A binder for the plasmid stabilization protein of Geoalkalibacter subterraneus faces a surface of mixed chemistry. The site is mostly helical, with acidic side chains and exposed arginines set among greasy and aromatic patches. An antibody has to cover the nonpolar parts while finding partners for charges of both signs.

The target sequence: MAHRIVWSPQALSDVEGIAEYIEQDSPFYARTVVARIVAATRNLVQFPMTGRVVPEMRDFAFREVFAFNYRIIYQVEETVVTIVAVVHGKRLLDTGCDE

The starting antibody Fv: VH: QVQLQESGPGLVKPSETLSLTCTVSGGSISSSDYEWGWIRQPPGKGLEWIGSILDSGITFYNPSLKSRVTISVDTSKNQFSLKMNSMTAADTAVYYCARVDEYYIEIRGKYVYYYKTYWGQGTLVTVSS VL: QSALTQPPSVSGAPGQRVAISCTGSSANSLVFRRAHWYQQLPRTAPKLLIYGNSNRPSGVPDRFSGSQSGTSASLVITGLQPEDEADYFCQSYLLLELAKVFGTGTKVTVL

A model of the two together, with the target as the first chain:
């Protein structure tokens, strides 16, 4: 069964911040980076388990895929994949997640 | 001065493919930092962005049109083009080509935003049997 | 349906002030970091009037001003003149769709 992709407010804010930072150098490159981030999530409609389990989370429902050096962190549920954060690859999540 | 001119057929039959070309003069299409786009406007209605191509070759398309649209560049002719498959009467519109200049300049440690657009005259495309 | 809604028309007498709103749908992940405004005279291509929310290109009179707050942008024309009678479109950007979107358009009538 195909999943629906939903973006959390935090993940949207993360992408906005990434775009704002990059566009000071190149607005067109900022659009390219956002395009890669969005494209990395499209495969999750059919293959939600393709990302690896997020090592700092204690719930197997939280997984990640990558675009450039960005971690795209998502939560898998029955029919919905929620994009919960987009962070630079060296940054550890501040975990408040449970099961 | 950079000038853009659309060319192509004014009449297209239903189900056929529209092909339009934008010829750029007074500037080079292979310069970086430009966006080359297509916009349309049905008679008496609003503007609709169709898609754009960047100097890098990456394309962005209106999601509602993406399945039937291709934008490409021919640097040897200083042109960029629109192909739109499966035309219907709803696609009757004036089609514009455009260039966008978008960048930041650092002035005294502060980034200042600049945006400028150049448009062709537009060409009417009618879809009729 | 466009993700950016404008009033269909506004009107004013010469010398008066008119304002045009451009409001984004909260459902579309719309980002109003930069709104642009275009003026379109009959049977002509649109002309950039305001860019990046509030900047005027060279040659645009200072009676045109723009602003942005939250999910809305606004174009204000003060000292309305007969030549300002035209259609006006806002334009912004859908972050996740990587798509430009134009507002529904506003006809300004000078009485």
């Amino acid at each position: 069964m195909a999943h629906r992709i939903v973006w959390s407010p935090q993940a949207l804010s993360d992408v906005e911040g990434i775009a704002e930072y990059i566009e000071q150098d190149s607005p067109f490159y900022a659009r390219t980076v956002v395009a890669r981030i969005v494209a990395a999530t499209r495969n999750l409609v059919q293959f939600p388990m393709t990302g690896r389990v997020v090592p700092e989370m204690r719930d197997f429902a939280f997984r990640e895929v990558f675009a450039f050096n960005y971690r795209i962190i998502y939560q898998v549920e029955e029919t919905v994949v929620t994009i919960v954060a987009v962070v630079h690859g060296k940054r550890l999540l501040d975990t408040g997640c449970d099961e | 001065q950079v000038q853009l001119q659309e060319s192509g057929p004014g009449l297209v039959k239903p189900s056929e493919t529209l092909s339009l070309t934008c010829t750029v003069s007074g500037g080079s299409i292979s310069s970086s930092d430009y966006e080359w786009g297509w916009i349309r406007q049905p008679p008496g209605k609003g503007l609709e962005w169709i898609g754009s191509i960047l100097d890098s070759g990456i394309t962005f398309y209106n999601p509602s049109l993406k399945s039937r649209v291709t934008i490409s560049v021919d640097t040897s002719k200083n042109q960029f083009s629109l192909k739109m498959n499966s035309m219907t009467a709803a696609d009757t519109a004036v089609y514009y080509c455009a260039r966008v200049d978008e960048y930041y300049i650092e002035i005294r440690g502060k980034y200042v935003y600049y945006y400028k657009t150049y448009w062709g005259q537009g060409t009417l495309v009618t879809v009729s049997s | 349906q466009s993700a950016l809604t404008q009033p269909p028309s506004v009107s004013g007498a010469p010398g008066q002030r008119v304002a045009i709103s451009c409001t984004g749908s909260s459902a579309n992940s719309l980002v109003f970091r930069r709104a642009h405004w275009y003026q379109q005279l009959p049977r002509t291509a649109p002309k950039l009037l305001i860019y990046g929310n509030s900047n005027r290109p060279s040659g645009v009179p200072d009676r045109f001003s723009g602003s942005q707050s939250g999910t809305s942008a606004s174009l204000v024309i003060t000292g309305l003149q007969p030549e300002d009678e035209a259609d006006y479109f806002c334009q912004s950007y859908l972050l996740l769709e990587l798509a430009k979107v134009f507002g529904t358009g506003t006809k300004v009538t000078v009485l």

Residues are numbered sequentially along each chain. No binding measurements were used here, and every structure and outcome is a prediction. Each mutant was built on, and compared with, the best design so far, called the template.

## Mutant 1: aromatics and a serine

Heavy-chain Tyr103 to Phe and Tyr104 to Ser came with light-chain Arg33 to Tyr and Tyr93 to Trp. Predicted binding was far weaker than the template's, with no reliable pose.

In the template, heavy-chain Tyr104 hydrogen-bonded to the target's Glu23 and lay against Gln24 and Pro27, while light-chain Arg33 formed a salt bridge with the same glutamate. Losing both the ring and the charge plausibly left this acidic patch poorly served.

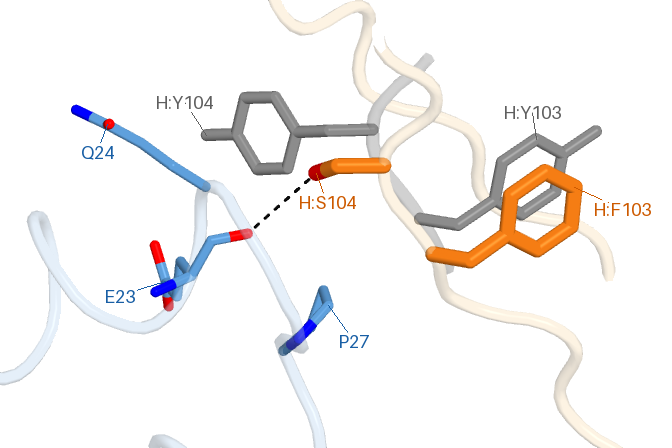
Heavy-chain Tyr104 to Ser and Tyr103 to Phe by the target's Glu23, Gln24 and Pro27, with old side chains gray, new ones orange and target residues blue. Each close-up shows one of several predicted models, with close polar atoms joined by dashes; only those that persist from model to model count as bonds in the text.

## Mutant 2: three leucines

This mutant combined heavy-chain Leu54 to Ile with light-chain Leu96 to Met and Leu98 to Tyr. It was predicted to bind much worse and could not be placed with confidence.

Heavy-chain Leu54 had rested on the target's Phe28, light-chain Leu96 on Trp7 and Leu12, and light-chain Leu98 on Val34 and Ala35. The replacements were still largely hydrophobic, so shape may have been the difficulty.

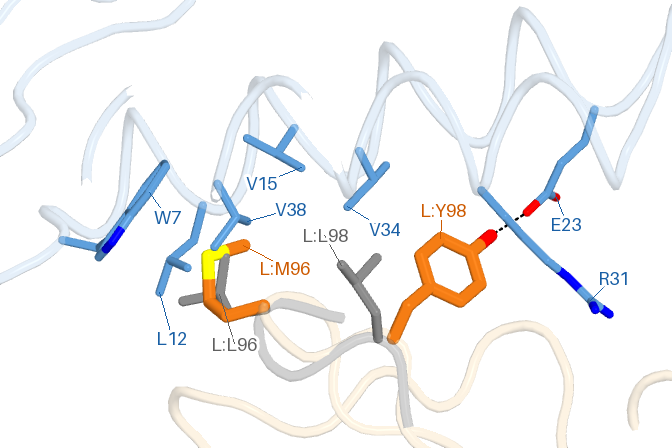
Light-chain Leu98 to Tyr and Leu96 to Met near the target's Trp7, Leu12, Val34 and Val38.

## Mutant 3: smaller side chains

Swapping heavy-chain Ile58 to Val and Tyr104 to Ala, plus light-chain Leu96 to Val, left a far weaker predicted binder with no dependable pose.

Each edit trimmed a contacting side chain, including heavy-chain Ile58 against the target's Thr32. Alanine could supply neither tyrosine's broad face nor its hydroxyl, though the blame cannot be divided among the edits.

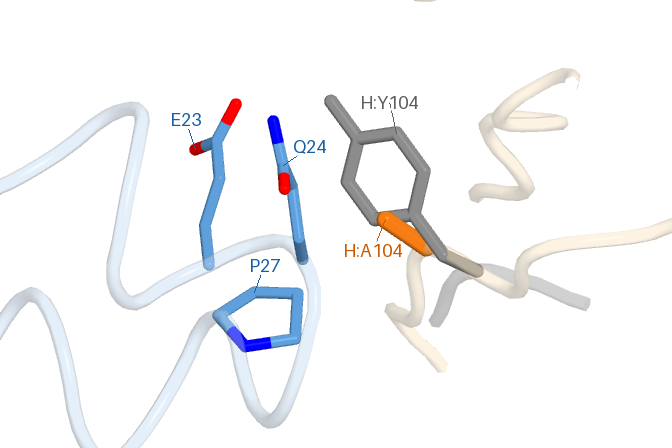
Heavy-chain Tyr104 to Ala beside the target's Glu23, Gln24 and Pro27.

## Mutant 4: moving tyrosines

For heavy-chain Tyr104 to Thr and Tyr111 to Gln, with light-chain Lys100 to Tyr, the computed binding outlook was negative.

Heavy-chain Thr104 hydrogen-bonded to the backbone of the target's Glu23 and touched Gln24, but no longer covered Pro27. Heavy-chain Gln111 kept its predecessor's contact with Gln24. Light-chain Tyr100 replaced a positive charge near the target's Arg31 with a hydrogen bond and packing, a sensible exchange that did not carry the combination.

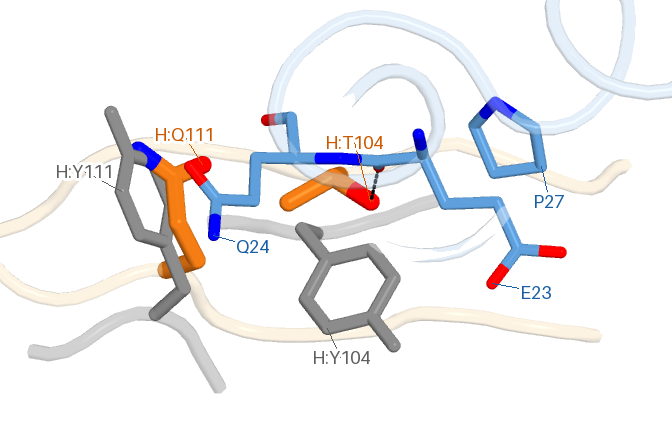
Heavy-chain Tyr104 to Thr and Tyr111 to Gln by the target's Glu23, Gln24 and Pro27.

## Mutant 5: glutamine, valine and proline

With heavy-chain Leu54 to Gln and light-chain Leu96 to Val and Leu98 to Pro, the modelled antibody engaged the target less strongly than the template did.

Heavy-chain Gln54 stayed on the target's Phe28 and added a hydrogen bond to its backbone. Light-chain Val96 still met Trp7 and Leu12, while light-chain Pro98 traded Val34 for Val38. Further contacts appeared elsewhere, so contacts alone do not explain the loss.

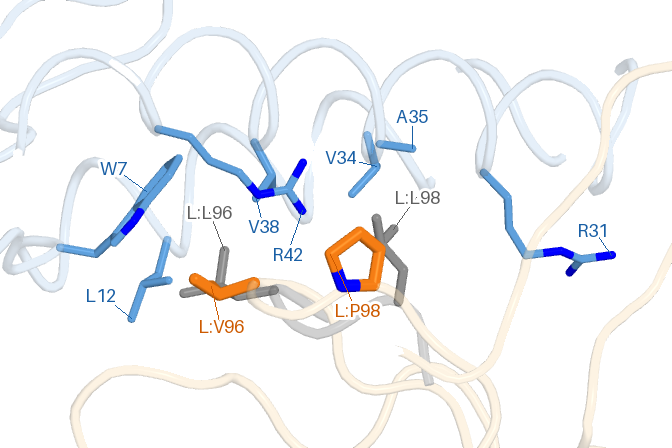
Light-chain Leu98 to Pro and Leu96 to Val near the target's Trp7, Leu12, Val34, Ala35 and Val38.

## Mutant 6: aspartate, phenylalanine and methionine

When the antibody took on heavy-chain Tyr34 to Asp and light-chain Tyr93 to Phe and Leu96 to Met, its predicted engagement was impaired.

Light-chain Phe93 remained against the target's Arg31, and light-chain Met96 additionally reached Val15. However, heavy-chain Asp34 gave up a glancing contact with Phe28, heavy-chain Glu102 also left Phe28, and heavy-chain Tyr104 left Pro27. That loosening may have outweighed the gain.

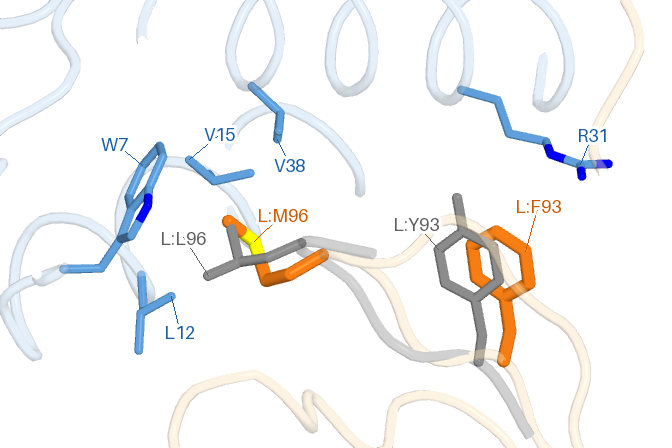
Light-chain Leu96 to Met and Tyr93 to Phe with the target's Trp7, Leu12, Val15 and Arg31.

## Mutant 7: an acid, a hydroxyl and a methyl

Next came heavy-chain Tyr34 to Glu and Phe60 to Tyr, with light-chain Val31 to Ile. Computed binding fell far below the template's, and the pose was uncertain.

Heavy-chain Phe60 had lain against the target's Arg31 and Ala35, and light-chain Val31 against Glu16. Their edits were modest, whereas the third again put an acid near the target's nonpolar Phe28. The cause remained unresolved.

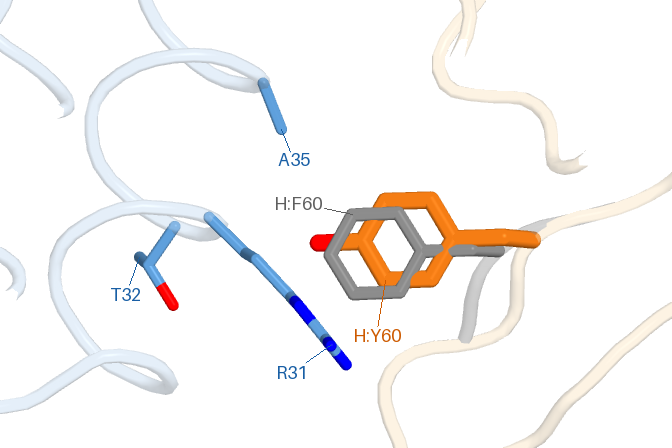
Heavy-chain Phe60 to Tyr near the target's Arg31, Thr32 and Ala35.

## Mutant 8: rings in and out

The mutant carrying heavy-chain Tyr103 to Ala and light-chain Val31 to His and Leu96 to Tyr was predicted to bind much worse, again without a trustworthy pose.

Heavy-chain Tyr103 had only grazed the target's Pro27. The light-chain edits put rings where aliphatic side chains had met Glu16, Trp7 and Leu12, so crowding was one possible explanation.

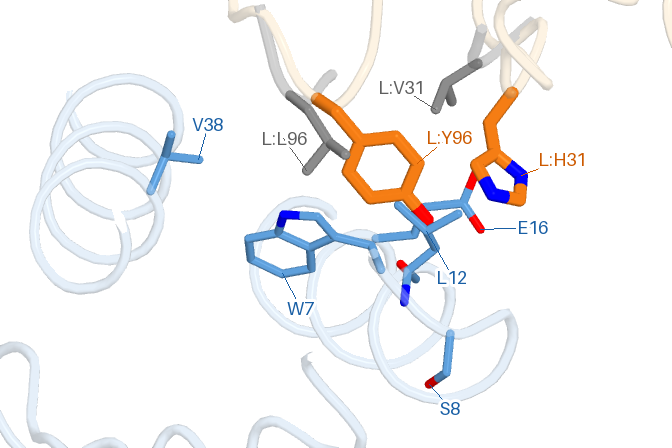
Light-chain Leu96 to Tyr and Val31 to His, laid onto the template's pose, near the target's Trp7, Leu12 and Glu16.

## Mutant 9: charges in heavy-chain CDR3

Introducing heavy-chain Glu106 to Arg and Lys110 to Gly, with light-chain Leu96 to Ile, produced a stronger predicted binder, which became the template.

Heavy-chain Glu106 had made no lasting contact, but arginine formed a salt bridge with the target's Asp25, suiting this acidic stretch. Light-chain Ile96 held Trp7 and Leu12 and added Val38. Heavy-chain position 110 had no steady contact before or after. Either new interaction could have helped.

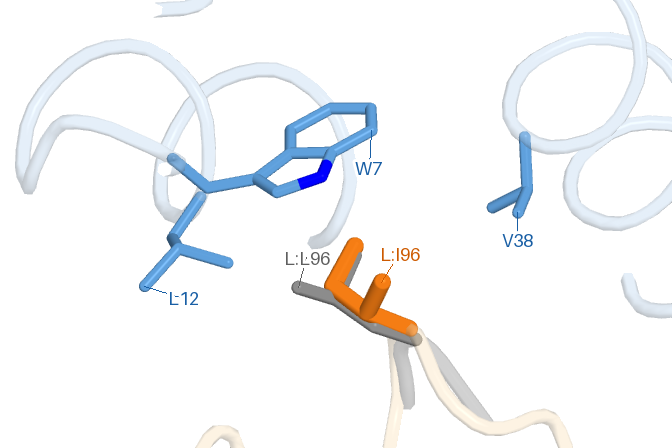
Light-chain Leu96 to Ile among the target's Trp7, Leu12 and Val38.

## Mutant 10: two edits revisited

For heavy-chain Tyr111 to Gln with light-chain Ala35 to Met and Lys100 to Tyr, the predicted binding outlook was positive, and all three were carried forward.

Light-chain Tyr100 again replaced a likely repulsion from the target's Arg31 with a hydrogen bond and packing, and light-chain Tyr93 gained a hydrogen bond to that arginine. Heavy-chain Gln111 stayed on Gln24, while light-chain Met35 made no steady contact. Two of these edits had appeared in mutant 4, which suggests that losing heavy-chain Tyr104 was the liability there, although the backgrounds differed.

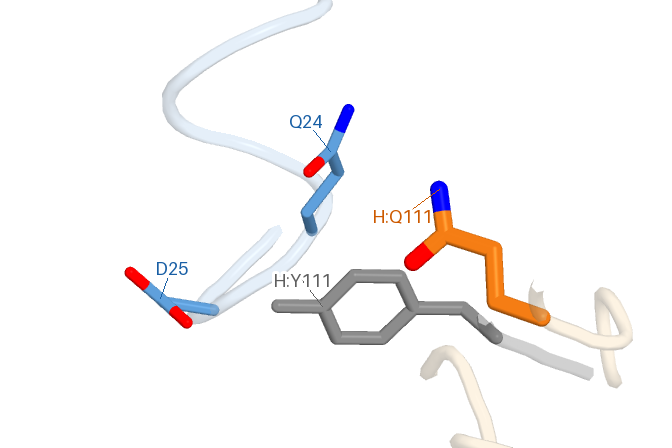
Heavy-chain Tyr111 to Gln beside the target's Gln24 and Asp25.

## Mutant 11: four charged replacements

With heavy-chain Glu35 to Asp and Val100 to Arg, and light-chain Asn28 to Asp and Leu98 to Lys, predicted engagement was far weaker and no convincing pose emerged.

Heavy-chain Glu35 had touched the target's Phe28 and paired with Arg31, which a shorter acid might struggle to reach. Light-chain Lys98 brought charge to the nonpolar Val34 and Ala35, and heavy-chain Arg100 brought it near Phe28. Any of these could have hurt.

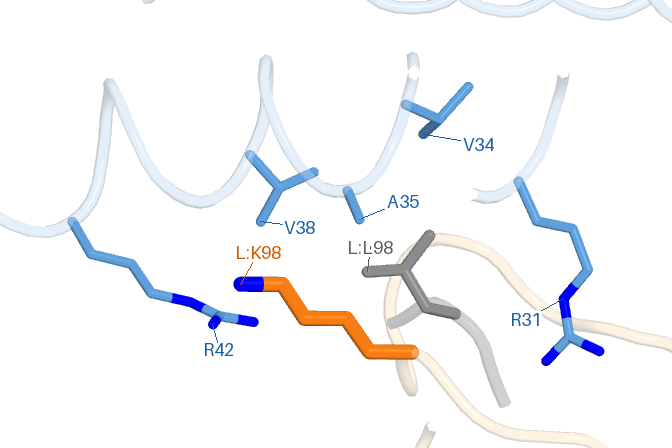
Light-chain Leu98 to Lys, laid onto the template's pose, near the target's Arg31, Val34, Ala35 and Val38.

## Mutant 12: reshaping heavy-chain CDR2

On adopting heavy-chain Leu54 to Val, Phe60 to Trp and Tyr103 to Arg, the antibody was expected to keep about the same binding, so the template stayed.

Heavy-chain Trp60 spread from the target's Arg31 onto Thr32 and Ala35, heavy-chain Val54 retained Phe28, and heavy-chain Arg103 found no steady partner. Meanwhile heavy-chain Ile58 lost Thr32, and light-chain Tyr93 lost its hydrogen bond to Arg31. Gains and losses apparently balanced.

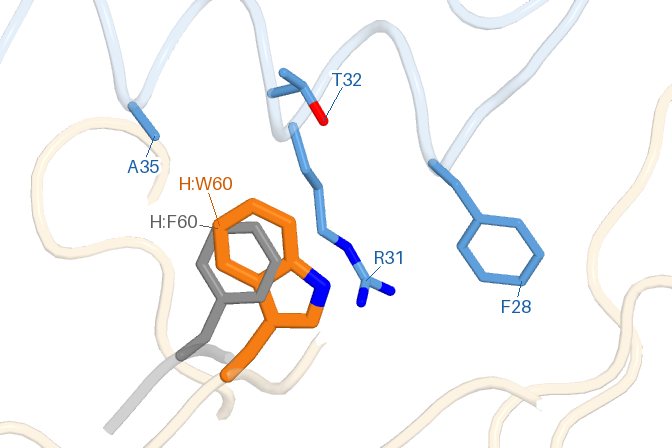
Heavy-chain Phe60 to Trp with the target's Phe28, Arg31, Thr32 and Ala35.

## Mutant 13: two tryptophans

Heavy-chain Asp33 to Trp and Tyr103 to Phe were combined with light-chain Leu95 to Trp. Modelled binding was far weaker than the template's.

Both heavy-chain positions still only brushed the target. Light-chain Trp95 kept the target's Val34 but abandoned Val15 and Glu16 for Ala19, Ala30 and Arg31. Light-chain Arg33 also lost its salt bridges to Glu16 and Glu20, perhaps because the bulky indole disturbed the light chain's seating.

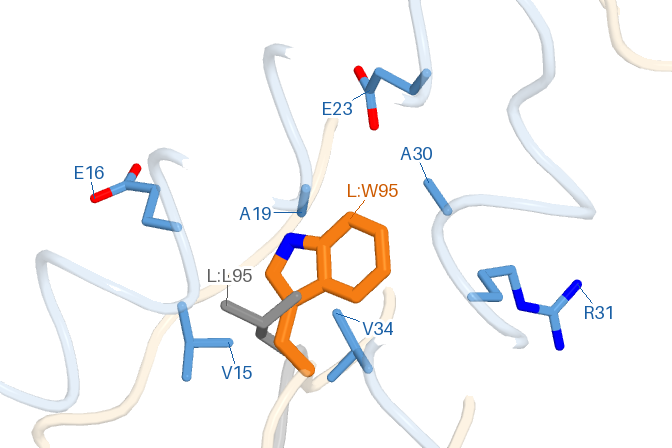
Light-chain Leu95 to Trp among the target's Val15, Glu16, Ala19, Ala30, Arg31 and Val34.

## Mutant 14: one larger residue, three smaller

The mutant with heavy-chain Ile107 to Ser and light-chain Ser29 to Gly, Pro57 to Ala and Tyr93 to Trp was predicted to bind better and became the template.

Light-chain Trp93 lay against the target's Arg31 without tyrosine's hydrogen bond, and light-chain Tyr100 lost its packing there, but heavy-chain Glu102 gained a salt bridge to that arginine. Light-chain Gly29 left Trp7 and just skimmed Leu12, and the other two positions had no steady contact. An indole suits arginine's flat, charged group, yet this same edit appeared in mutant 1 and cannot take sole credit.

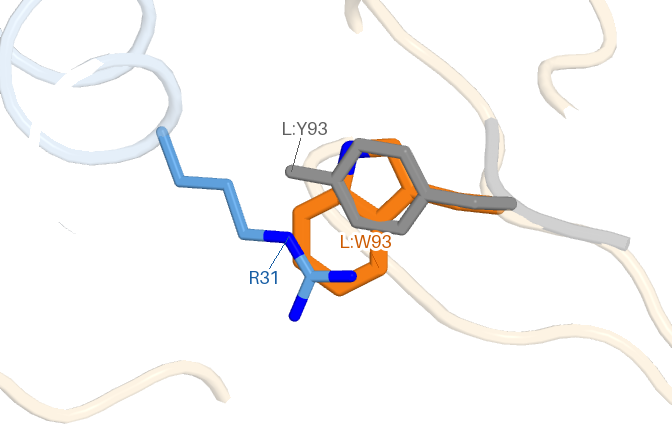
Light-chain Tyr93 to Trp against the target's Arg31.

## Mutant 15: reversions and a serine

Swapping heavy-chain Tyr34 to Ser and Gln111 to Tyr, with light-chain Trp93 to Tyr and Tyr100 to Lys, gave a much weaker predicted binder.

The heavy-chain positions kept their contacts, but both light-chain positions let go of the target's Arg31. The salt bridges from heavy-chain Glu102 to Arg31 and heavy-chain Arg106 to Asp25 also vanished. This suggests that the residues around Arg31 worked as a group.

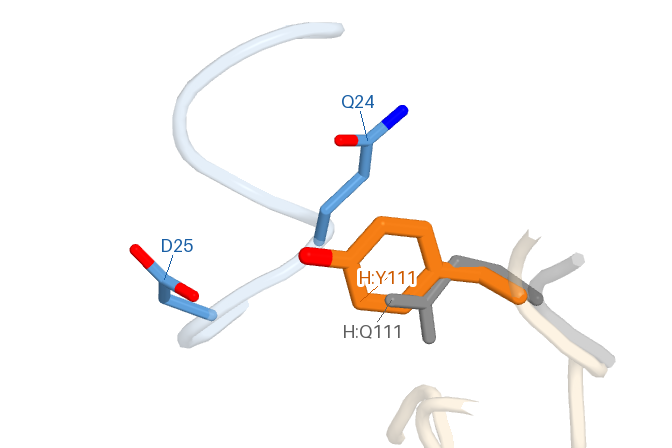
Heavy-chain Gln111 to Tyr beside the target's Gln24 and Asp25.

## What the target wants

Mutant 14 was the best design overall, carrying the edits of mutants 9, 10 and 14. It had a confidently modelled interface and was predicted to bind far better than the starting antibody.

Its sequence: VH: QVQLQESGPGLVKPSETLSLTCTVSGGSISSSDYEWGWIRQPPGKGLEWIGSILDSGITFYNPSLKSRVTISVDTSKNQFSLKMNSMTAADTAVYYCARVDEYYIRSRGGQVYYYKTYWGQGTLVTVSS VL: QSALTQPPSVSGAPGQRVAISCTGSSANGLVFRRMHWYQQLPRTAPKLLIYGNSNRASGVPDRFSGSQSGTSASLVITGLQPEDEADYFCQSWLLIELAYVFGTGTKVTVL

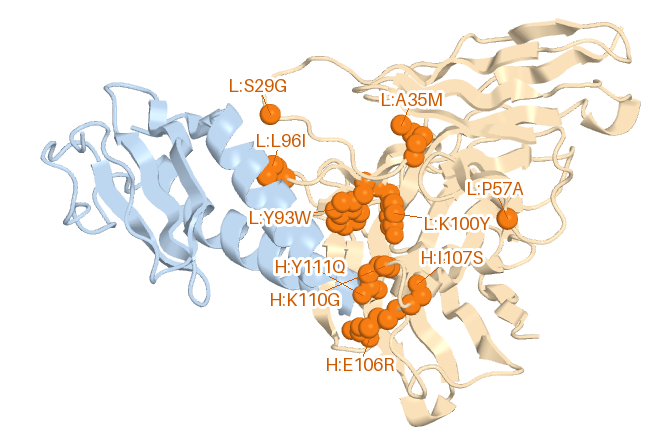
The final complex, with the target pale blue, the antibody pale orange and side chains that differ from the start as orange spheres.

The predictions favored surrounding the target's Arg31 with acids at heavy-chain 35 and 102 and aromatics at heavy-chain 60 and light-chain 93 and 100. For the acidic stretch from Glu16 to Asp25, they favored arginines at light-chain 33 and 34 and heavy-chain 106, with heavy-chain Tyr104 spanning Glu23, Gln24 and Pro27.

The nonpolar patches were best matched by aliphatic side chains: light-chain Leu95, Ile96 and Leu98 over the target's Trp7, Leu12, Val15, Val34 and Val38, and heavy-chain Leu54 and Ile58 on Phe28 and Thr32.

Since edits always came in groups, the warnings are inferences. The predictions weighed against shrinking heavy-chain Tyr104, replacing heavy-chain Tyr34 with an acid or serine, putting large rings at light-chain 95, 96 or 98, and placing lysine at light-chain 98 or 100.